Designing an antibody against Brachionus dihydrofolate reductase

A glutamine sits on a loop of this target, with the antibody's VL domain gathered around it. Its amide can both give and accept hydrogen bonds, while its short carbon stem offers a surface to lean on. The target is dihydrofolate reductase from Brachionus, an enzyme of folate metabolism, and the binder is an antibody Fv. All the structures here are models, so every effect on binding is computed rather than measured.

The target sequence: MSDVKLNAIAAMCDQNKGIGIKNQLPWSISEDAEYFLKVVKTTANKSKINAVIIGTNTWKSIPVQERPISPCLNVIISSKETNESLEYSQSADPKKILISRSINEAMIIIREKYSNTVESIYAIGGTRIYKEAMDSKFFNRFYLTRIFGSFNCDTFIEPKNFLDGFKKVDTSNLEKEEKMFNVTLNMLKSDPITGVSYIFEVYEKI

The starting antibody: VH: EVQLVQSGAEVKKPGASVKVSCKASGYEFDLYFTYWVRQAPGQGLEWIGEIDPSDGKTNFNEKFKSRATLTVDTSTSTAYLELSSLRSEDTAVYYCARYFREYYWGQGTLVTVSS VL: DIQMTQSPSSLSASVGDRVTITCKASQNIGNFLAWFQQKPGKAPKGLIYSTFILQSGVPSRFSGSGSGTDFTLTISSLQPEDFATYYCQQHYSYPSTFGQGTKVEIK

Numbering runs sequentially along each chain, without a standard antibody scheme. Antibody residues are marked VH or VL, and all others belong to the target. Our glutamine is Gln24. Each design is built on, and compared with, the best one so far, the incumbent.

What happens if we change VL isoleucine 53 to phenylalanine? The result is a large predicted loss. In CDR-L2, the isoleucine rests against the target's Gln24, whereas with phenylalanine the antibody has no reliable placement on the target. Both side chains are hydrophobic, so the likely difficulty is fitting a broad, rigid ring where a compact branch sat.

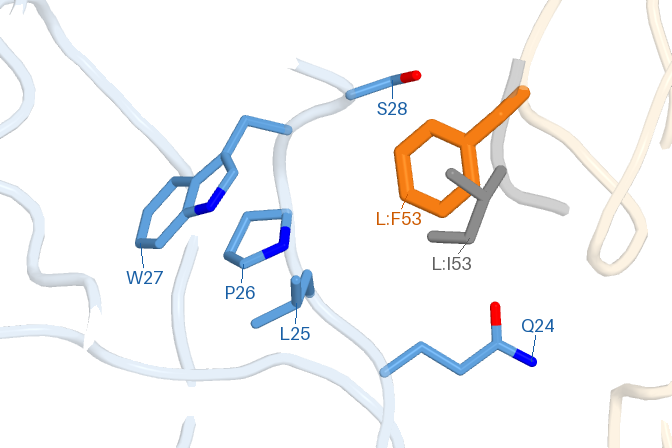
VL isoleucine 53 to phenylalanine near target Gln24, Leu25 and Trp27, with the old side chain gray, the new one orange and target residues blue. Only one of the repeated predictions is pictured each time, with dashes for its possible hydrogen bonds; the text counts only contacts that most of the models share.

How about VL serine 50 to aspartate, in the same loop? This design ranks far lower. The serine lies against Gln24 and hydrogen bonds to it; with aspartate, the modeled complex becomes uncertain. A carboxylate is larger than a hydroxyl and costly to withdraw from water, which may make it a poor fit so close to the glutamine.

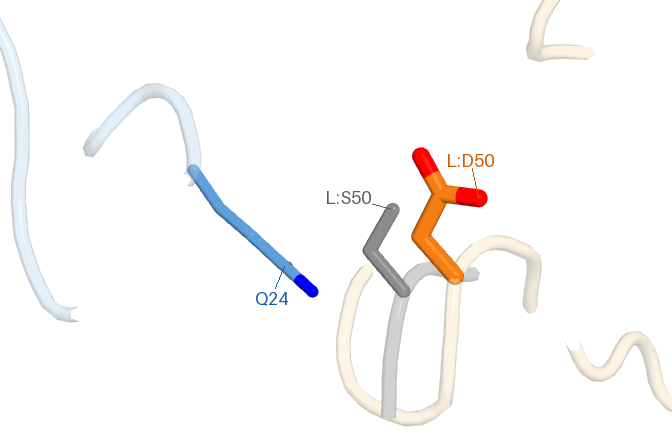
VL serine 50 to aspartate beside target Gln24.

What does one added hydroxyl do, in VL phenylalanine 52 to tyrosine? It is predicted to diminish binding. The phenylalanine in CDR-L2 spreads across Ile21, Lys22 and Gln24 of the target loop, but tyrosine keeps only Lys22. Its polar tip presumably shifts the ring without finding a hydrogen bond in return.

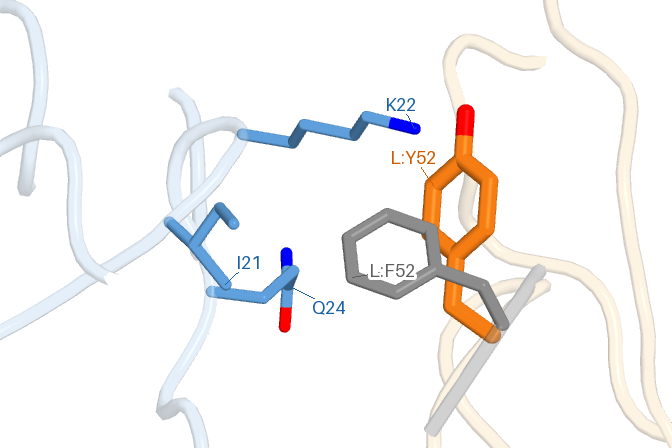
VL phenylalanine 52 to tyrosine beside target Ile21, Lys22 and Gln24.

Suppose we combine VH arginine 101 to leucine with VL serine 50 to aspartate? The pair brings a large predicted loss. The arginine, in CDR-H3, only grazes Leu25, Ala33 and Phe36, while the serine bonds to Gln24. No dependable arrangement emerges with both replaced. Since the aspartate is damaging alone, we learn little about the leucine.

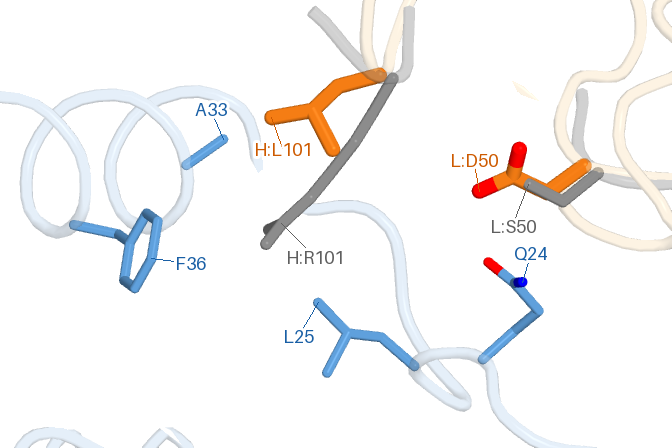
VH arginine 101 to leucine and VL serine 50 to aspartate, overlaid on the earlier design's pose, near target Gln24, Leu25, Ala33 and Phe36.

And VL isoleucine 53 to aspartate? Predicted binding falls sharply. A nonpolar contact with Gln24 is exchanged for a charge, and the antibody no longer settles convincingly on the target. Taken with the phenylalanine, this suggests the position needs both the greasy character and the compact shape of isoleucine.

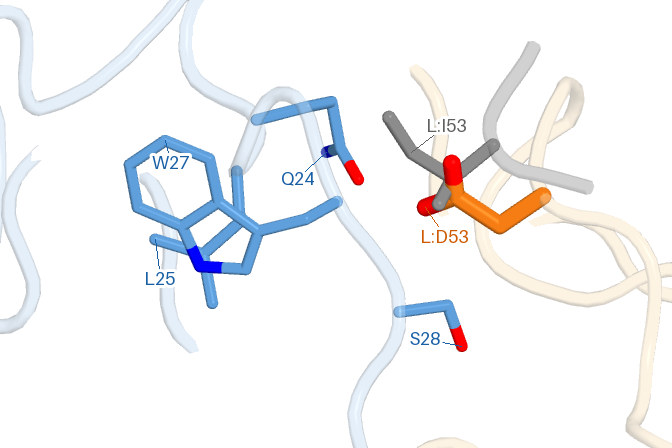
VL isoleucine 53 to aspartate near target Gln24, Leu25, Trp27 and Ser28.

Over in CDR-H1, what follows from VH leucine 31 to glutamine? The design ranks far below the incumbent. The leucine nestles against Leu37, Lys38 and Lys41 on a target helix, with a backbone hydrogen bond to Lys41. Glutamine leaves the binding mode unresolved. Lysines have long hydrocarbon stems, so this patch is probably more hydrophobic than its charges suggest.

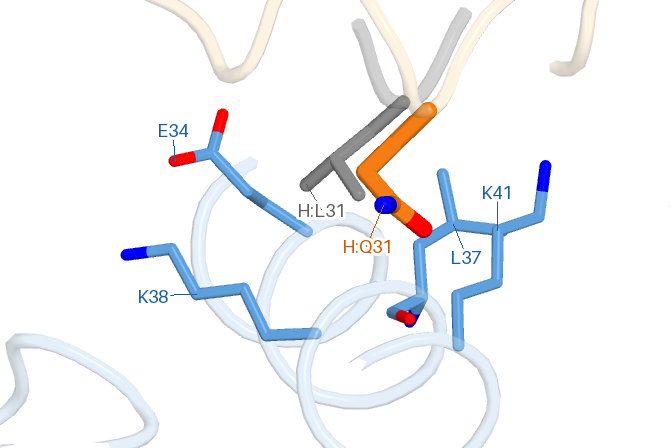
VH leucine 31 to glutamine, overlaid on the earlier design's pose, near target Leu37, Lys38 and Lys41.

What if we make VH tyrosine 32 to histidine together with VH tyrosine 104 to phenylalanine? These swaps are predicted to diminish binding greatly. VH Tyr32 hydrogen bonds to Glu34 and lies against Glu34 and Leu37, while VH Tyr104, in CDR-H3, bonds to Ser30. The variant yields no trustworthy complex. Histidine has a shorter reach and phenylalanine lacks the hydroxyl, so either or both could be responsible.

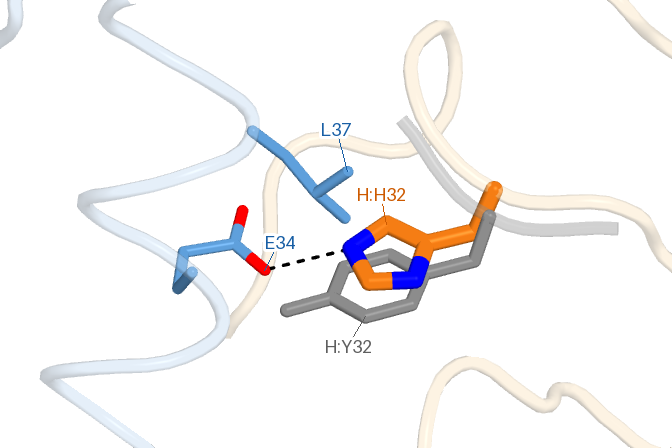
VH tyrosine 32 to histidine beside target Glu34 and Leu37.

In CDR-L3, how does VL tyrosine 92 to arginine fare? It gives a predicted gain. The tyrosine touches Val64 and hydrogen bonds to Glu87, and the arginine forms a salt bridge with that loop glutamate. Pairing opposite charges is the likely benefit.

The rest of the interface adjusts too. VH Lys57 meets Ser91 and VL Ser56 bonds to Ser30, while VH Glu28 loses its packing on Glu34, VH Asp52 its bond to Ser70, and VL Tyr94 its bond to the Gln65 backbone. The design with VL Arg92 becomes the incumbent.

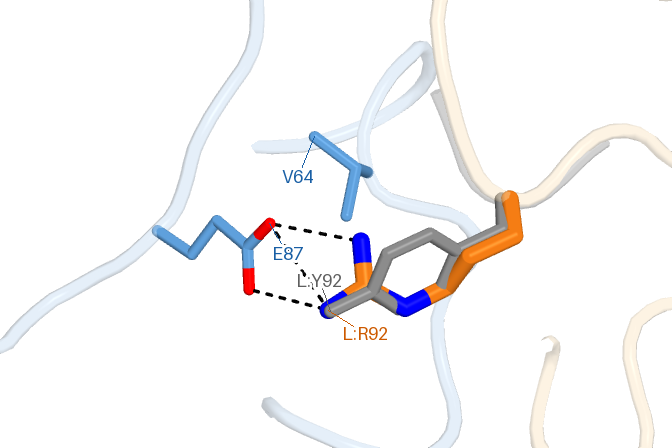
VL tyrosine 92 to arginine beside target Val64 and Glu87.

What comes of VH tyrosine 32 to glycine? A large predicted loss follows. Glycine offers neither the ring that covers Glu34 and Leu37 nor the hydroxyl that bonds to Glu34, and it may loosen CDR-H1 as well. The antibody's position becomes uncertain. This single swap shows that the predictions depend on this tyrosine in its own right.

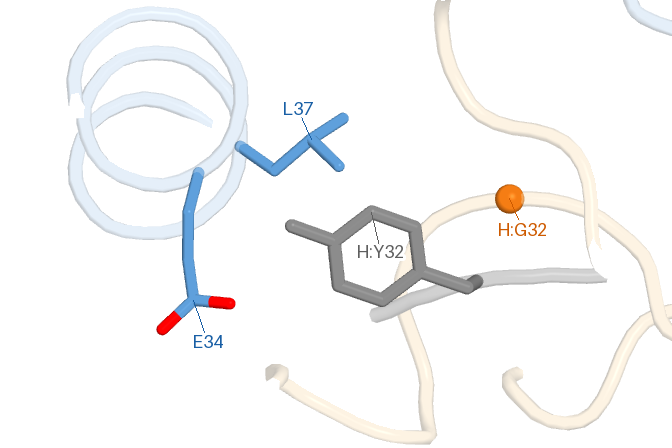
VH tyrosine 32 to glycine, overlaid on the earlier design's pose, beside target Glu34 and Leu37.

Back in CDR-L3, what about VL histidine 91 to leucine? This swap is predicted to boost binding. The histidine, which bonds to Gln65 in the starting design, leans on Pro63 in the incumbent. Leucine merely brushes Pro63, Val64 and Gln65, so its own contacts do not explain the gain. The effect may be indirect: VH Phe33 now meets Gln65, VH Glu28 regains Glu34, and VH Asp52 bonds to Ser70 again. VL Leu91 is carried forward with VL Arg92.

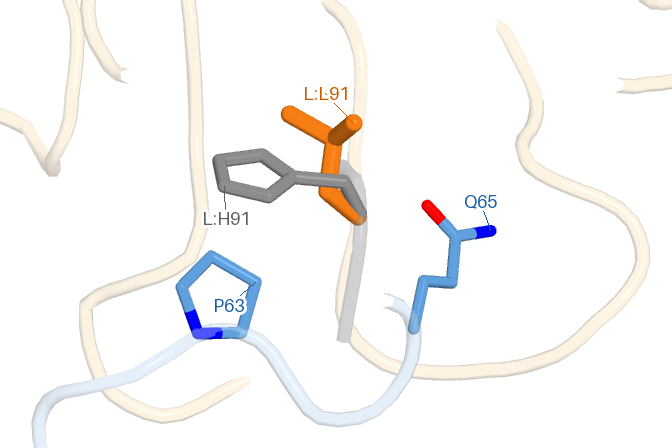
VL histidine 91 to leucine near target Pro63 and Gln65.

Where do we land with VL phenylalanine 32 to tryptophan plus VL phenylalanine 52 to tyrosine? The design ranks much lower. VL Phe32, in CDR-L1, covers Ser61, Ile62 and Pro63, and VL Phe52 now rests on Lys22 and Gln24. With both rings enlarged, no convincing fit is found. Tryptophan may crowd its patch, but the tyrosine is already unfavorable alone, so we cannot apportion the loss.

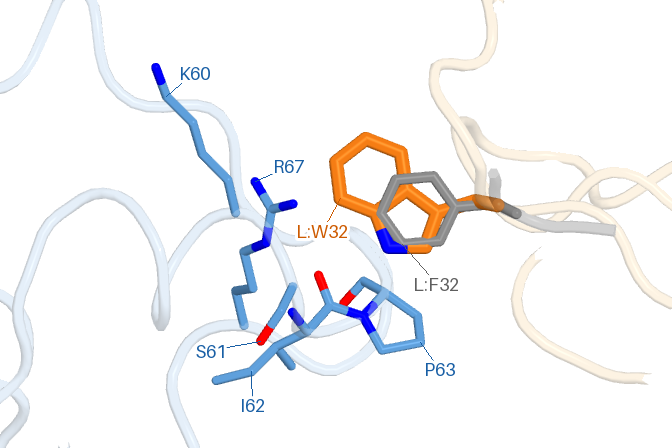
VL phenylalanine 32 to tryptophan near target Ser61, Ile62 and Pro63.

Does VH tyrosine 103 to phenylalanine matter? Predicted binding is essentially unchanged. Neither ring makes lasting contact with the target from this CDR-H3 position, which probably makes the hydroxyl dispensable. The VH Glu28 contact with Glu34 and the VH Asp52 bond to Ser70 drop out without evident cost. The incumbent keeps its tyrosine.

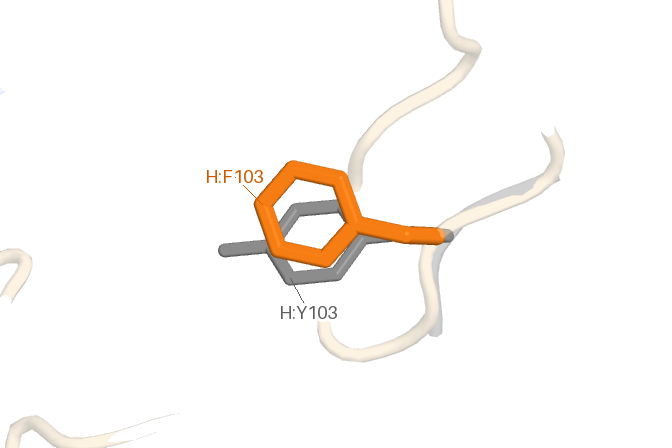
VH tyrosine 103 to phenylalanine, with no target residue near enough to draw.

What would VL serine 50 to glutamine do? It produces a large predicted loss. The serine's close hydrogen bond to Gln24 gives way to a complex that cannot be placed with any assurance. Glutamine is neutral and can hydrogen bond, so charge alone cannot explain both substitutions here. Both are bigger than serine, which points to limited room.

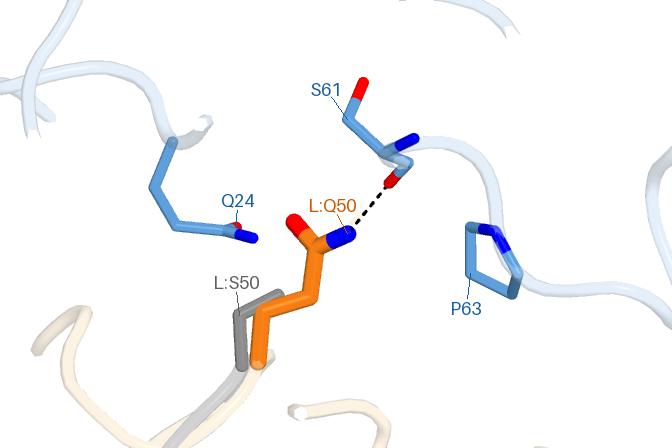
VL serine 50 to glutamine near target Gln24, Ser61 and Pro63.

Further along CDR-L2, what of VL serine 56 to histidine? The design ranks about level with the incumbent. Serine bonds to Ser30, whereas histidine bonds to Asp191 on a target strand and lies against Asp191 and Ile193. One set of contacts seems to pay for the other, and the serine stays.

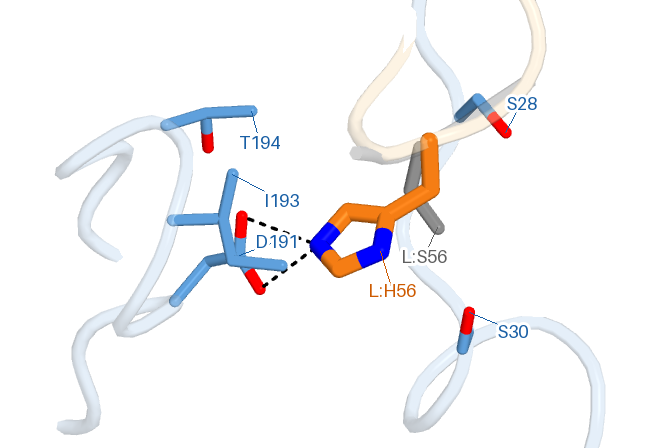
VL serine 56 to histidine near target Ser30, Asp191 and Ile193.

How does the interface take VH glutamate 102 to leucine? The swap is predicted to diminish binding severely. From CDR-H3, the glutamate hydrogen bonds to Ser28 and Ser30, where a target loop runs into a helix. Leucine's side chain cannot make such bonds, and the modeled placement becomes unreliable. These serines appear to need a polar partner.

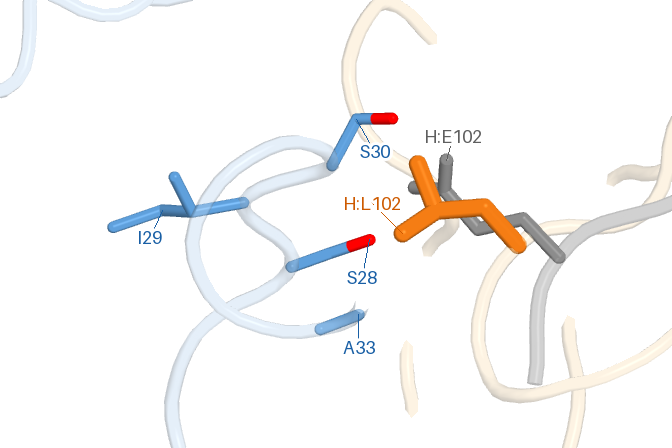
VH glutamate 102 to leucine near target Ser28 and Ser30.

What happens with VH proline 53 to valine alongside VL asparagine 31 to isoleucine? This design ranks higher. In CDR-L1, the asparagine hardly reaches Lys22, while the isoleucine settles against Gln24. In CDR-H2, neither proline nor valine holds a contact with the target, yet their neighbors gain some. VH Ser54 bonds to Lys41 and the Ser70 backbone, and VH Asp55 presses against Ser70. The bonds from VH Asp52 to Ser70 and from VL Ser56 to Ser30 disappear.

Replacing proline may let its loop adjust, and isoleucine may improve the fit around Gln24. Neither swap is tested alone, so they share the credit, and both are kept.

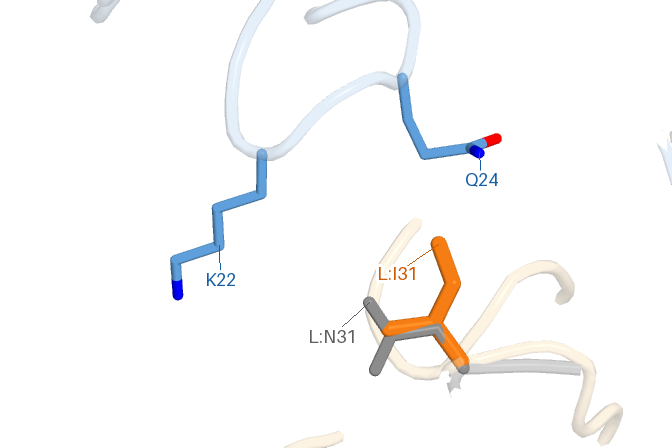
VL asparagine 31 to isoleucine near target Lys22 and Gln24.

That design is the best overall. It carries VH Val53, VL Ile31, VL Leu91 and VL Arg92, and it ranks far above the start, with a confidently modeled interface.

Its sequence: VH: EVQLVQSGAEVKKPGASVKVSCKASGYEFDLYFTYWVRQAPGQGLEWIGEIDVSDGKTNFNEKFKSRATLTVDTSTSTAYLELSSLRSEDTAVYYCARYFREYYWGQGTLVTVSS VL: DIQMTQSPSSLSASVGDRVTITCKASQNIGIFLAWFQQKPGKAPKGLIYSTFILQSGVPSRFSGSGSGTDFTLTISSLQPEDFATYYCQQLRSYPSTFGQGTKVEIK

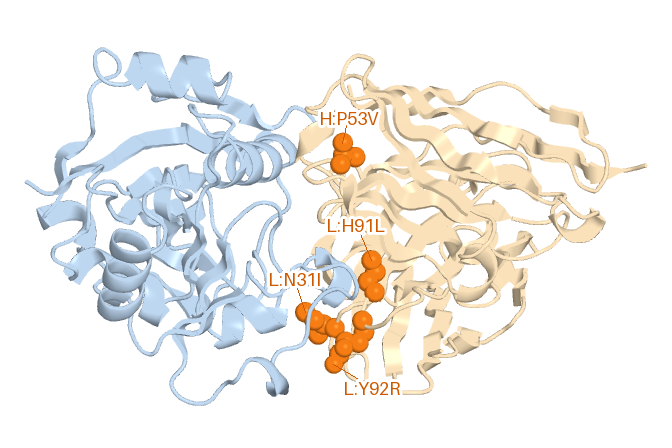
The final complex, with the target pale blue, the antibody pale orange and side chains that differ from the start shown as orange spheres.

So what does this target want from a binder? Around Gln24, the predictions favor a close fit: a small hydroxyl at VL 50, phenylalanine at VL 52 and a compact hydrophobic branch at VL 53, with VL Ile31 joining them in the best design. Along the helix from Glu34 to Lys41, they favor leucine at VH 31 and tyrosine at VH 32. Ser28 and Ser30 are best served by a hydrogen bond acceptor such as VH Glu102, and Glu87 by a positive charge at VL 92. Leucine is preferred to histidine at VL 91, perhaps indirectly. VL Phe32 and VH Tyr104 also hold steady contacts, though neither is tested alone.

The predictions argue against added bulk or negative charge at VL 50 and VL 53, a hydroxyl on the VL 52 ring, a polar replacement for VH Leu31, stripping away the VH Tyr32 ring, and a nonpolar residue at VH 102. The swaps tried at VH 103 and VL 56 make little predicted difference.